Target, a DUF1904 domain-containing protein from Pseudobdellovibrionaceae: MPHIRIRSLSDSAVQDLSASLPTELAKILNTPEDNFTIEKIATTFYRHGKSLPDGEGDPMIEFLWFDRGSEIRDAAAKKVTDLVRQHTTSEYIAVVFANLPPDHYYENGVKF

Starting nanobody, numbered sequentially along its chain: EVQLVESGGGLVQAGGSLRLSCVASGIKLRGFEVAWYRQPPGNERDWVATIVGKYSGEADSVKGRFTVSRDNAKNTLYLQMNSLEPEDTATYYCWDSIRQIWGQGTLVTVSS

The two are predicted to dock like this:
Amino acid sequence: MPHIRIRSLSDSAVQDLSASLPTELAKILNTPEDNFTIEKIATTFYRHGKSLPDGEGDPMIEFLWFDRGSEIRDAAAKKVTDLVRQHTTSEYIAVVFANLPPDHYYENGVKF
Amino acid sequence: EVQLVESGGGLVQAGGSLRLSCVASGIKLRGFEVAWYRQPPGNERDWVATIVGKYSGEADSVKGRFTVSRDNAKNTLYLQMNSLEPEDTATYYCWDSIRQIWGQGTLVTVSS
Repeated sequence: MPHIRIRSLSDSAVQDLSASLPTELAKILNTPEDNFTIEKIATTFYRHGKSLPDGEGDPMIEFLWFDRGSEIRDAAAKKVTDLVRQHTTSEYIAVVFANLPPDHYYENGVKF
Repeated sequence: EVQLVESGGGLVQAGGSLRLSCVASGIKLRGFEVAWYRQPPGNERDWVATIVGKYSGEADSVKGRFTVSRDNAKNTLYLQMNSLEPEDTATYYCWDSIRQIWGQGTLVTVSS
């Protein structure tokens, strides 16, 4: 873990990002590329009474992870933004970090 | 309290091998991201290798020579160092990246 959730990008964009994000973020986090999991969340956004179908809203990238301090978080946010910029014409890209308490995470029924 | 204690450092001839240990208490290493760093004399701390879950990765400078592994029953992280070079001389530290806790370090000196 980190687990990365991607909204409002195409399947092909997420497929491409699934190759580049682990490679580039591993350098920032000093962690194996295989530590990252990536999912596309099909999402319909709503703005001012109109729907934006999946892939047509502004990209939103959410990290579910354990906190690694602001220096690493800031570097990761910048790298994610730079890479996502290559896959969208949107002027707005949101990167959000949701920190897990380590003692709230279980793998195969075993507490971390 | 989470604590990491390194051991196994010492003086070794170039071309030799050494195995470092990092024993953890207060956490289980099985599910956590734990790493080796080294600080050469008069230099900054450099990443060496990380293990997380079933995944591991090493810095390019040690790839093929150093291997990180874990023994979950002993709650111990290992660094196997082969084909040692004088440039590998450093204090080696164990690091819990999630809790941001360092061990005290163990000195490795590689003589020519």

All structures and outcomes here come from a prediction model, and none has been measured.

## Variant 1: G31Y

The starting nanobody is the first template. Its Gly31, in CDR1, only grazes target Phe112. With G31Y it scores about the same, so the swap is not kept. The new ring lies against target Val110 and Phe112, and binder Ile98 also reaches Phe112, but extra contact alone does not ensure a gain.

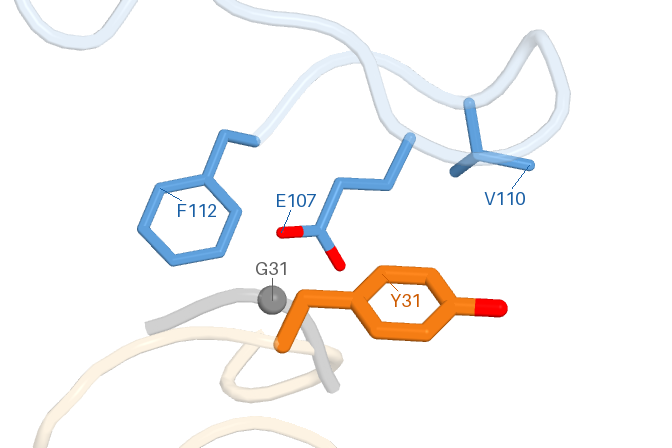
G31Y, with the old residue gray, the new one orange, and target Glu107, Val110 and Phe112 blue. In every panel, a dashed line is a polar contact in that particular model; the text goes by what most predictions agree on, which may be fewer bonds.

## Variant 2: Y55D

Y55D replaces a CDR2 tyrosine that rests against target Pro32 and Asp34. The variant comes out behind in the prediction. The model cannot place it reliably, but losing the ring and bringing a negative charge toward Asp34 are both plausible costs.

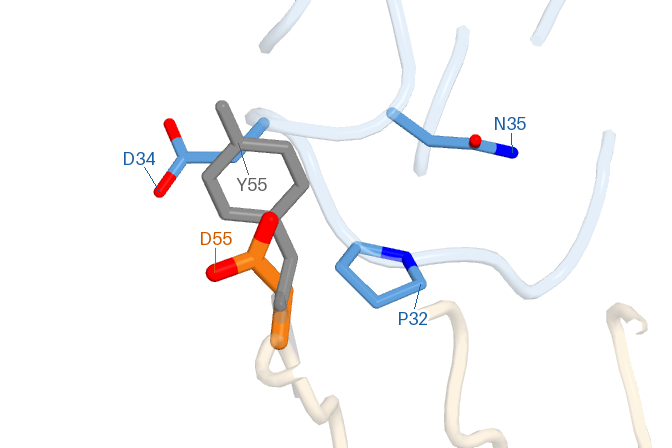
Y55D beside target Pro32, Asp34 and Asn35.

## Variant 3: T50R

Thr50, in CDR2, hydrogen-bonds to the backbone of target Asn30 and fits against Thr31 and Pro32. T50R makes a far poorer predicted binder, with no dependable binding geometry. Arginine is probably too long to reproduce threonine's close polar fit.

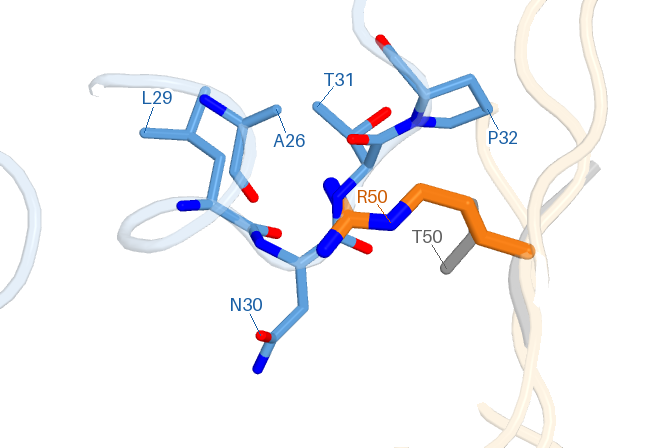
T50R laid onto the template's pose, near target Asn30, Thr31 and Pro32.

## Variant 4: V52Y

V52Y enlarges a CDR2 valine that sits against target Pro32 and Asn35. It scores far below the template, and its placement is uncertain. A space suited to valine may not hold an aromatic ring.

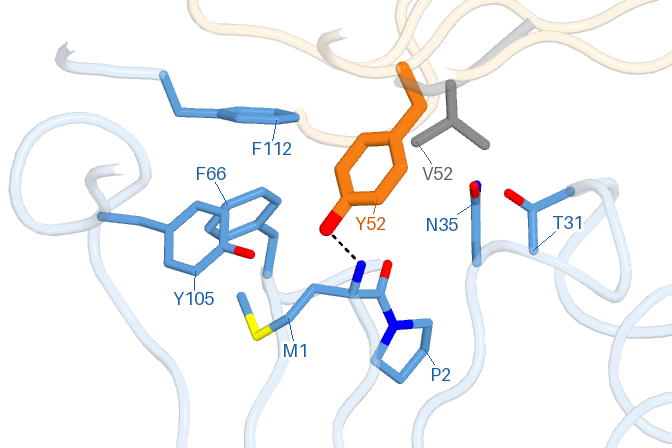
V52Y among target Met1, Thr31, Asn35, Phe66 and Tyr105.

## Variant 5: G53R

G53R adds a side chain at a CDR2 glycine with no lasting target contact. The variant comes out far ahead in the prediction and becomes the template. Arg53 forms a salt bridge with target Glu107, and binder Ile98 gains contact with target Phe112. That second contact also appears with G31Y, to no benefit, so the charge pair is the likelier cause.

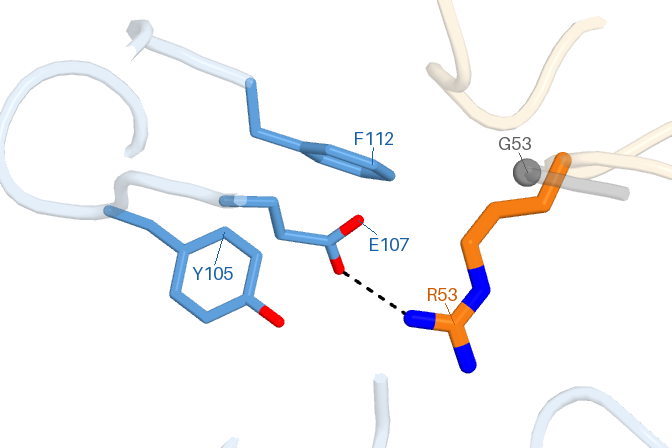
G53R with target Tyr105, Glu107 and Phe112.

## Variant 6: F32Y

F32Y adds a hydroxyl to a CDR1 ring that leans on target Phe112. It scores about level with the template and is set aside. Tyr32 keeps the contact, and binder Arg53 settles against target Glu107. The hydroxyl seems to find no useful partner.

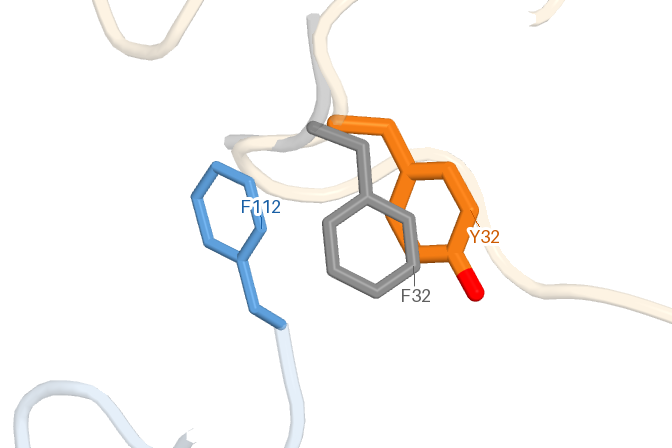
F32Y next to target Phe112.

## Variant 7: Y55D

Y55D returns on the Arg53 template, where Tyr55 still covers target Pro32 and Asp34. The result is a poorer predicted binder. Asp55 touches both residues, but its carboxylate lies near that of Asp34. Repulsion probably adds to the cost of losing a ring that suits proline's nonpolar face.

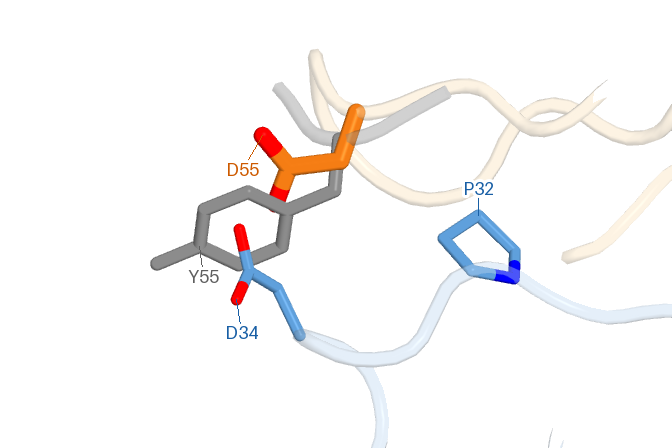
Y55D with target Pro32 and Asp34.

## Variant 8: R53Y

R53Y replaces the arginine paired with target Glu107. The variant scores far below the template. Tyr53 only brushes the glutamate, suggesting that bulk and a hydroxyl cannot substitute for a positive charge.

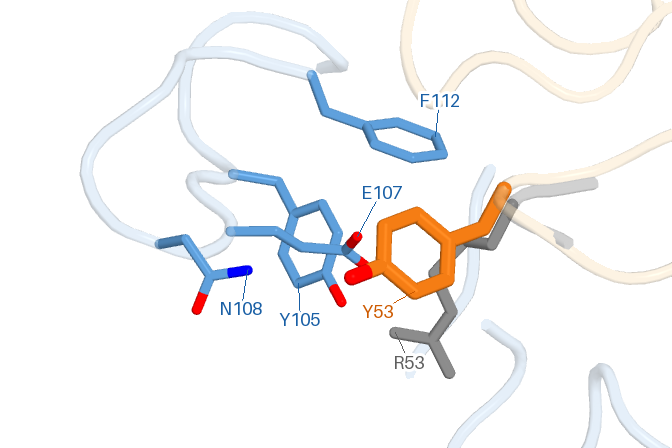
R53Y near target Tyr105, Glu107, Asn108 and Phe112.

## Variant 9: R30W + T50L + S56N

R30W replaces a CDR1 arginine that touches target Val110 and hydrogen-bonds to the Lys111 backbone. T50L removes the threonine bonded to target Asn30, and S56N alters a CDR2 serine that skims target Pro32. Together they come out far behind in the prediction, leaving no trustworthy pose. Losing Thr50 is a reasonable suspect, but the swaps cannot be separated.

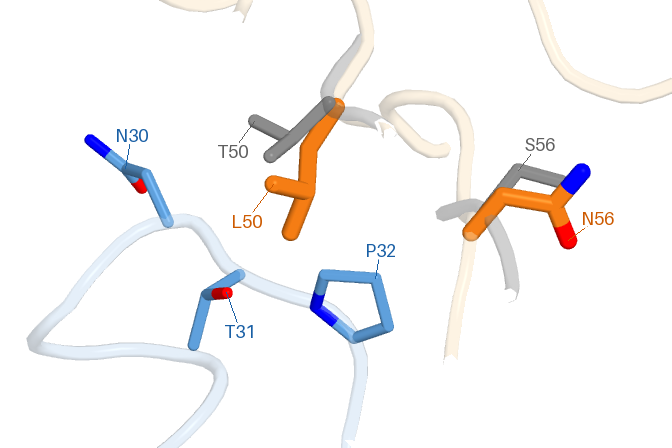
T50L + S56N laid onto the template's pose, with target Asn30, Thr31 and Pro32.

## Variant 10: T50I

T50I keeps a branched side chain where threonine meets target Asn30, Thr31 and Pro32. This is a far poorer predicted binder, and the model cannot position it with confidence. Isoleucine is larger and has no hydroxyl, so it likely forfeits the hydrogen bond to the target backbone.

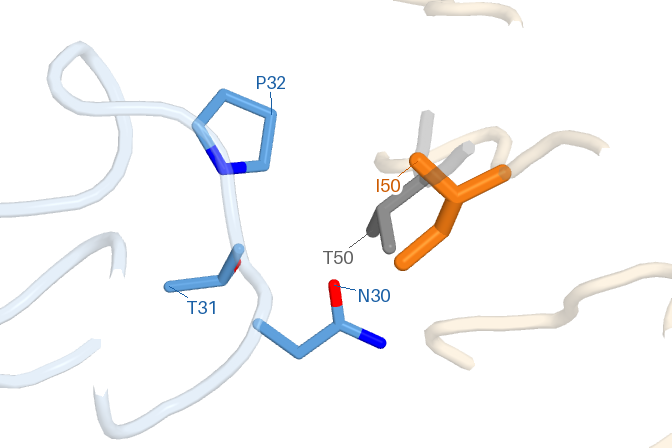
T50I beside target Asn30, Thr31 and Pro32.

## Variant 11: G57L

Gly57, in CDR2, hardly reaches target Pro32. G57L comes out about even in the prediction, and the template stands. Leu57 rests on Pro32, but binder framework residues Tyr37 and Trp47 lose their hydrogen bonds to target Asn30. The gain and the losses may cancel.

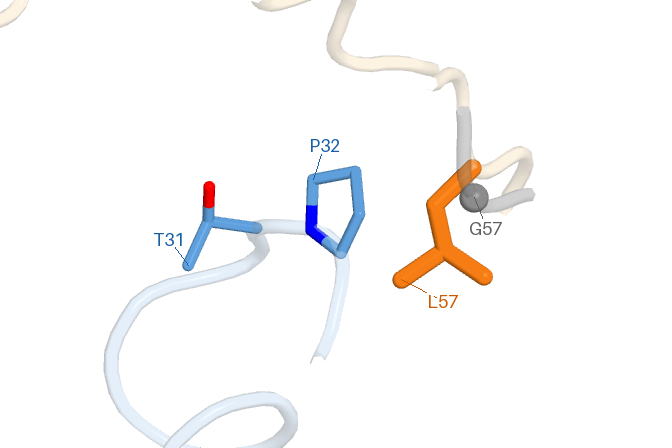
G57L with target Thr31 and Pro32.

## Variant 12: R53L

R53L puts a hydrophobic residue in place of the arginine that bridges to target Glu107. It scores far below the template. No reliable pose emerges, but leucine, like tyrosine, has no charge to offer the glutamate, which probably explains both results.

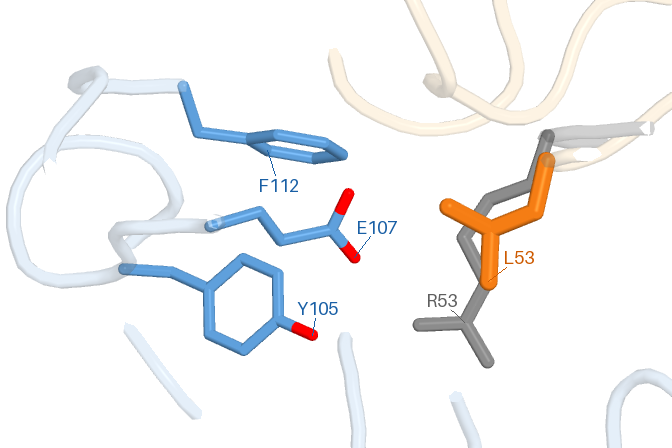
R53L near target Tyr105, Glu107 and Phe112.

## Variant 13: S56T

S56T adds a methyl group to the serine at the fringe of target Pro32. The prediction is essentially unchanged, and the swap is dropped. Thr56 remains just as peripheral, so the methyl apparently has little to engage.

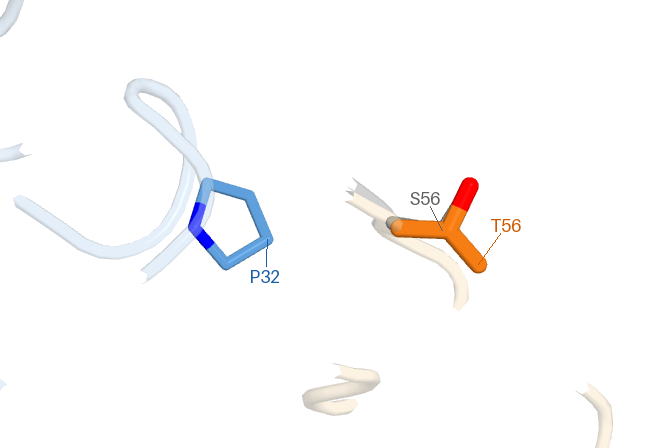
S56T next to target Pro32.

## Variant 14: G57A

G57A gives a methyl group to the glycine that grazes target Pro32. The variant scores above the template and replaces it. Ala57 nestles against Pro32 without the loss of framework hydrogen bonds seen with leucine. A small side chain seems to fill the gap while leaving its neighbours undisturbed.

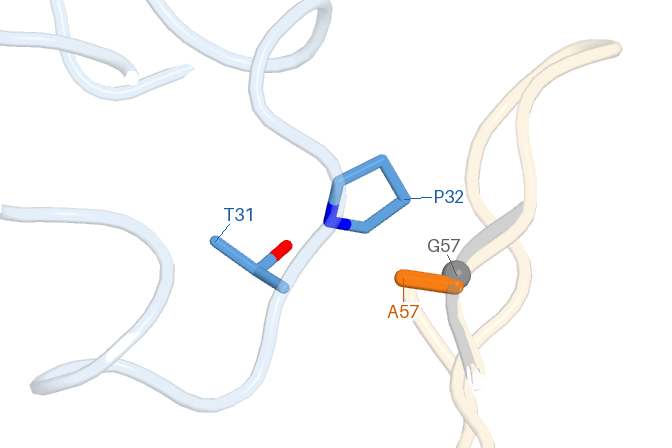
G57A beside target Thr31 and Pro32.

## Variant 15: T50V

T50V exchanges hydroxyl for methyl on the threonine bonded to the target's Asn30 backbone. It comes out far behind in the prediction. Val50 still fits against target Thr31 and Pro32, but the hydrogen bond is gone. Because the two side chains have nearly the same shape, this is the clearest sign that the hydroxyl matters.

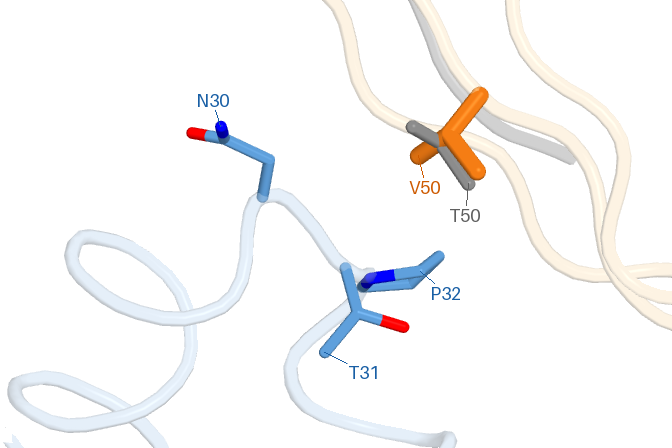
T50V with target Asn30, Thr31 and Pro32.

## Variant 16: T50P

T50P introduces proline where threonine grips the target from Asn30 to Pro32. The variant is a far poorer predicted binder, with an unsettled pose. Proline lacks the hydroxyl and may also distort the binder's strand.

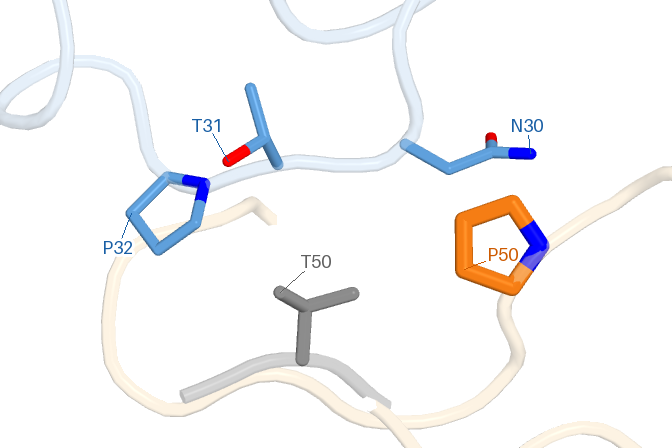
T50P laid onto the template's pose, beside target Asn30, Thr31 and Pro32.

## Variant 17: V52I + R53K + Y55K

These CDR2 swaps change the valine against target Pro32 and Asn35, the arginine paired with target Glu107, and the tyrosine over target Pro32 and Asp34. The combination scores far below the template. Yet all those contacts persist, including the salt bridge, and Lys55 adds a hydrogen bond to the Asp34 backbone. The contacts do not explain the drop, and no one swap can be blamed.

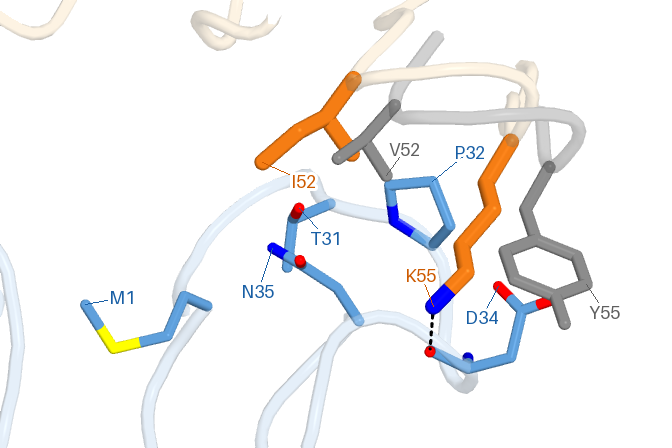
V52I + Y55K with target Pro32, Asp34 and Asn35.

## Variant 18: R30K + T50V + S97N

R30K shortens the arginine touching target Val110, T50V removes the hydroxyl bonded to target Asn30, and S97N changes a CDR3 serine that skims target Asp67 and Arg68. In the prediction, the variant comes out far behind. Lys30 makes no consistent contact, Val50 lacks the hydrogen bond, and Asn97 stays marginal. T50V causes a large drop alone, so it could account for this one.

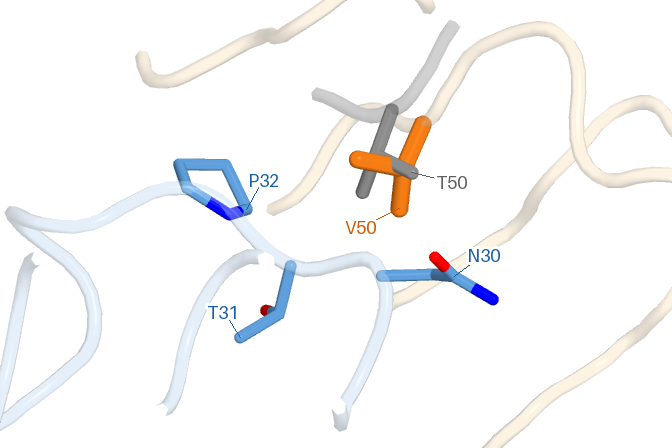
T50V near target Asn30, Thr31 and Pro32.

## Variant 19: F32R + S97Q + I98A

F32R replaces the ring on target Phe112, S97Q lengthens the serine near target Asp67 and Arg68, and I98A trims a CDR3 isoleucine lying against target Phe66, Pro102 and Phe112. The result is a better predicted binder and becomes the template.

Gln97 hydrogen-bonds to the backbone of target Phe66 and Asp67, and to Arg68, which it also lies along. Arg32 keeps contact with target Phe112, and Ala98 with Phe66 and Phe112. Binder Arg99 gains a salt bridge to target Asp103, and binder Lys28 takes over from Arg30 against target Val110, while binder Gln100 loses a hydrogen bond to the Asp67 backbone. The added polar contacts plausibly explain the gain, but the credit belongs to the swaps as a set.

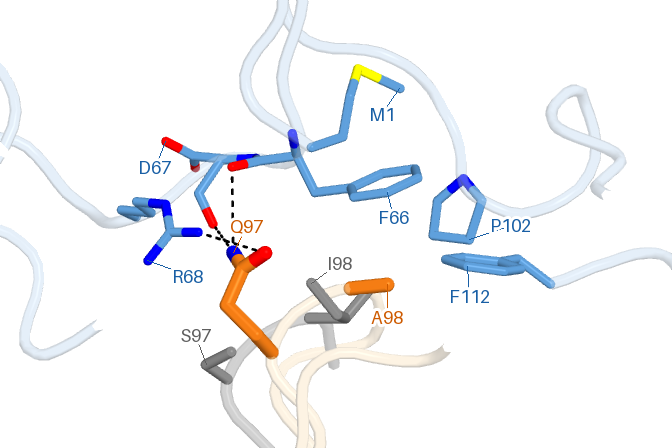
S97Q + I98A among target Phe66, Asp67, Arg68, Pro102 and Phe112.

## What the predictions favor

The best design is variant 19, which carries F32R + G53R + G57A + S97Q + I98A. It scores far above the starting nanobody, and its interface is modelled with confidence.

Final sequence: EVQLVESGGGLVQAGGSLRLSCVASGIKLRGREVAWYRQPPGNERDWVATIVRKYSAEADSVKGRFTVSRDNAKNTLYLQMNSLEPEDTATYYCWDQARQIWGQGTLVTVSS

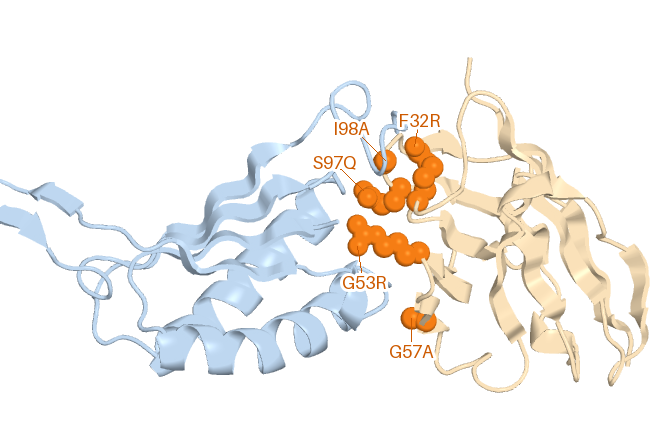
The final complex, with the target pale blue, the binder pale orange and the side chains that differ from the start as orange spheres.

Around target Asn30 to Asn35, the predictions favor a close fit with well-placed hydrogen bonds. Binder position 50 needs threonine, apparently for its hydroxyl. A compact Val52, an aromatic Tyr55 and a small Ala57 surround target Pro32. Binder Trp47 bonds to the target's Asn30 backbone, and binder Glu33 to target Thr31, Asn35 and Arg68, although neither is tested by a swap.

Elsewhere, the predictions favor arginine at binder position 53, opposite target Glu107. They also favor Arg32, Gln97 and Ala98 as a group, engaging target Phe66 to Arg68 and Phe112, with binder Arg99 paired to target Asp103.

They disfavor losing the hydroxyl at binder position 50, a large ring at 52, an uncharged residue at 53 and an acid at 55. V52I + R53K + Y55K is also worth avoiding, even though it preserves the contacts. Tyrosine at 31 or 32, threonine at 56 and leucine at 57 add size without a predicted benefit.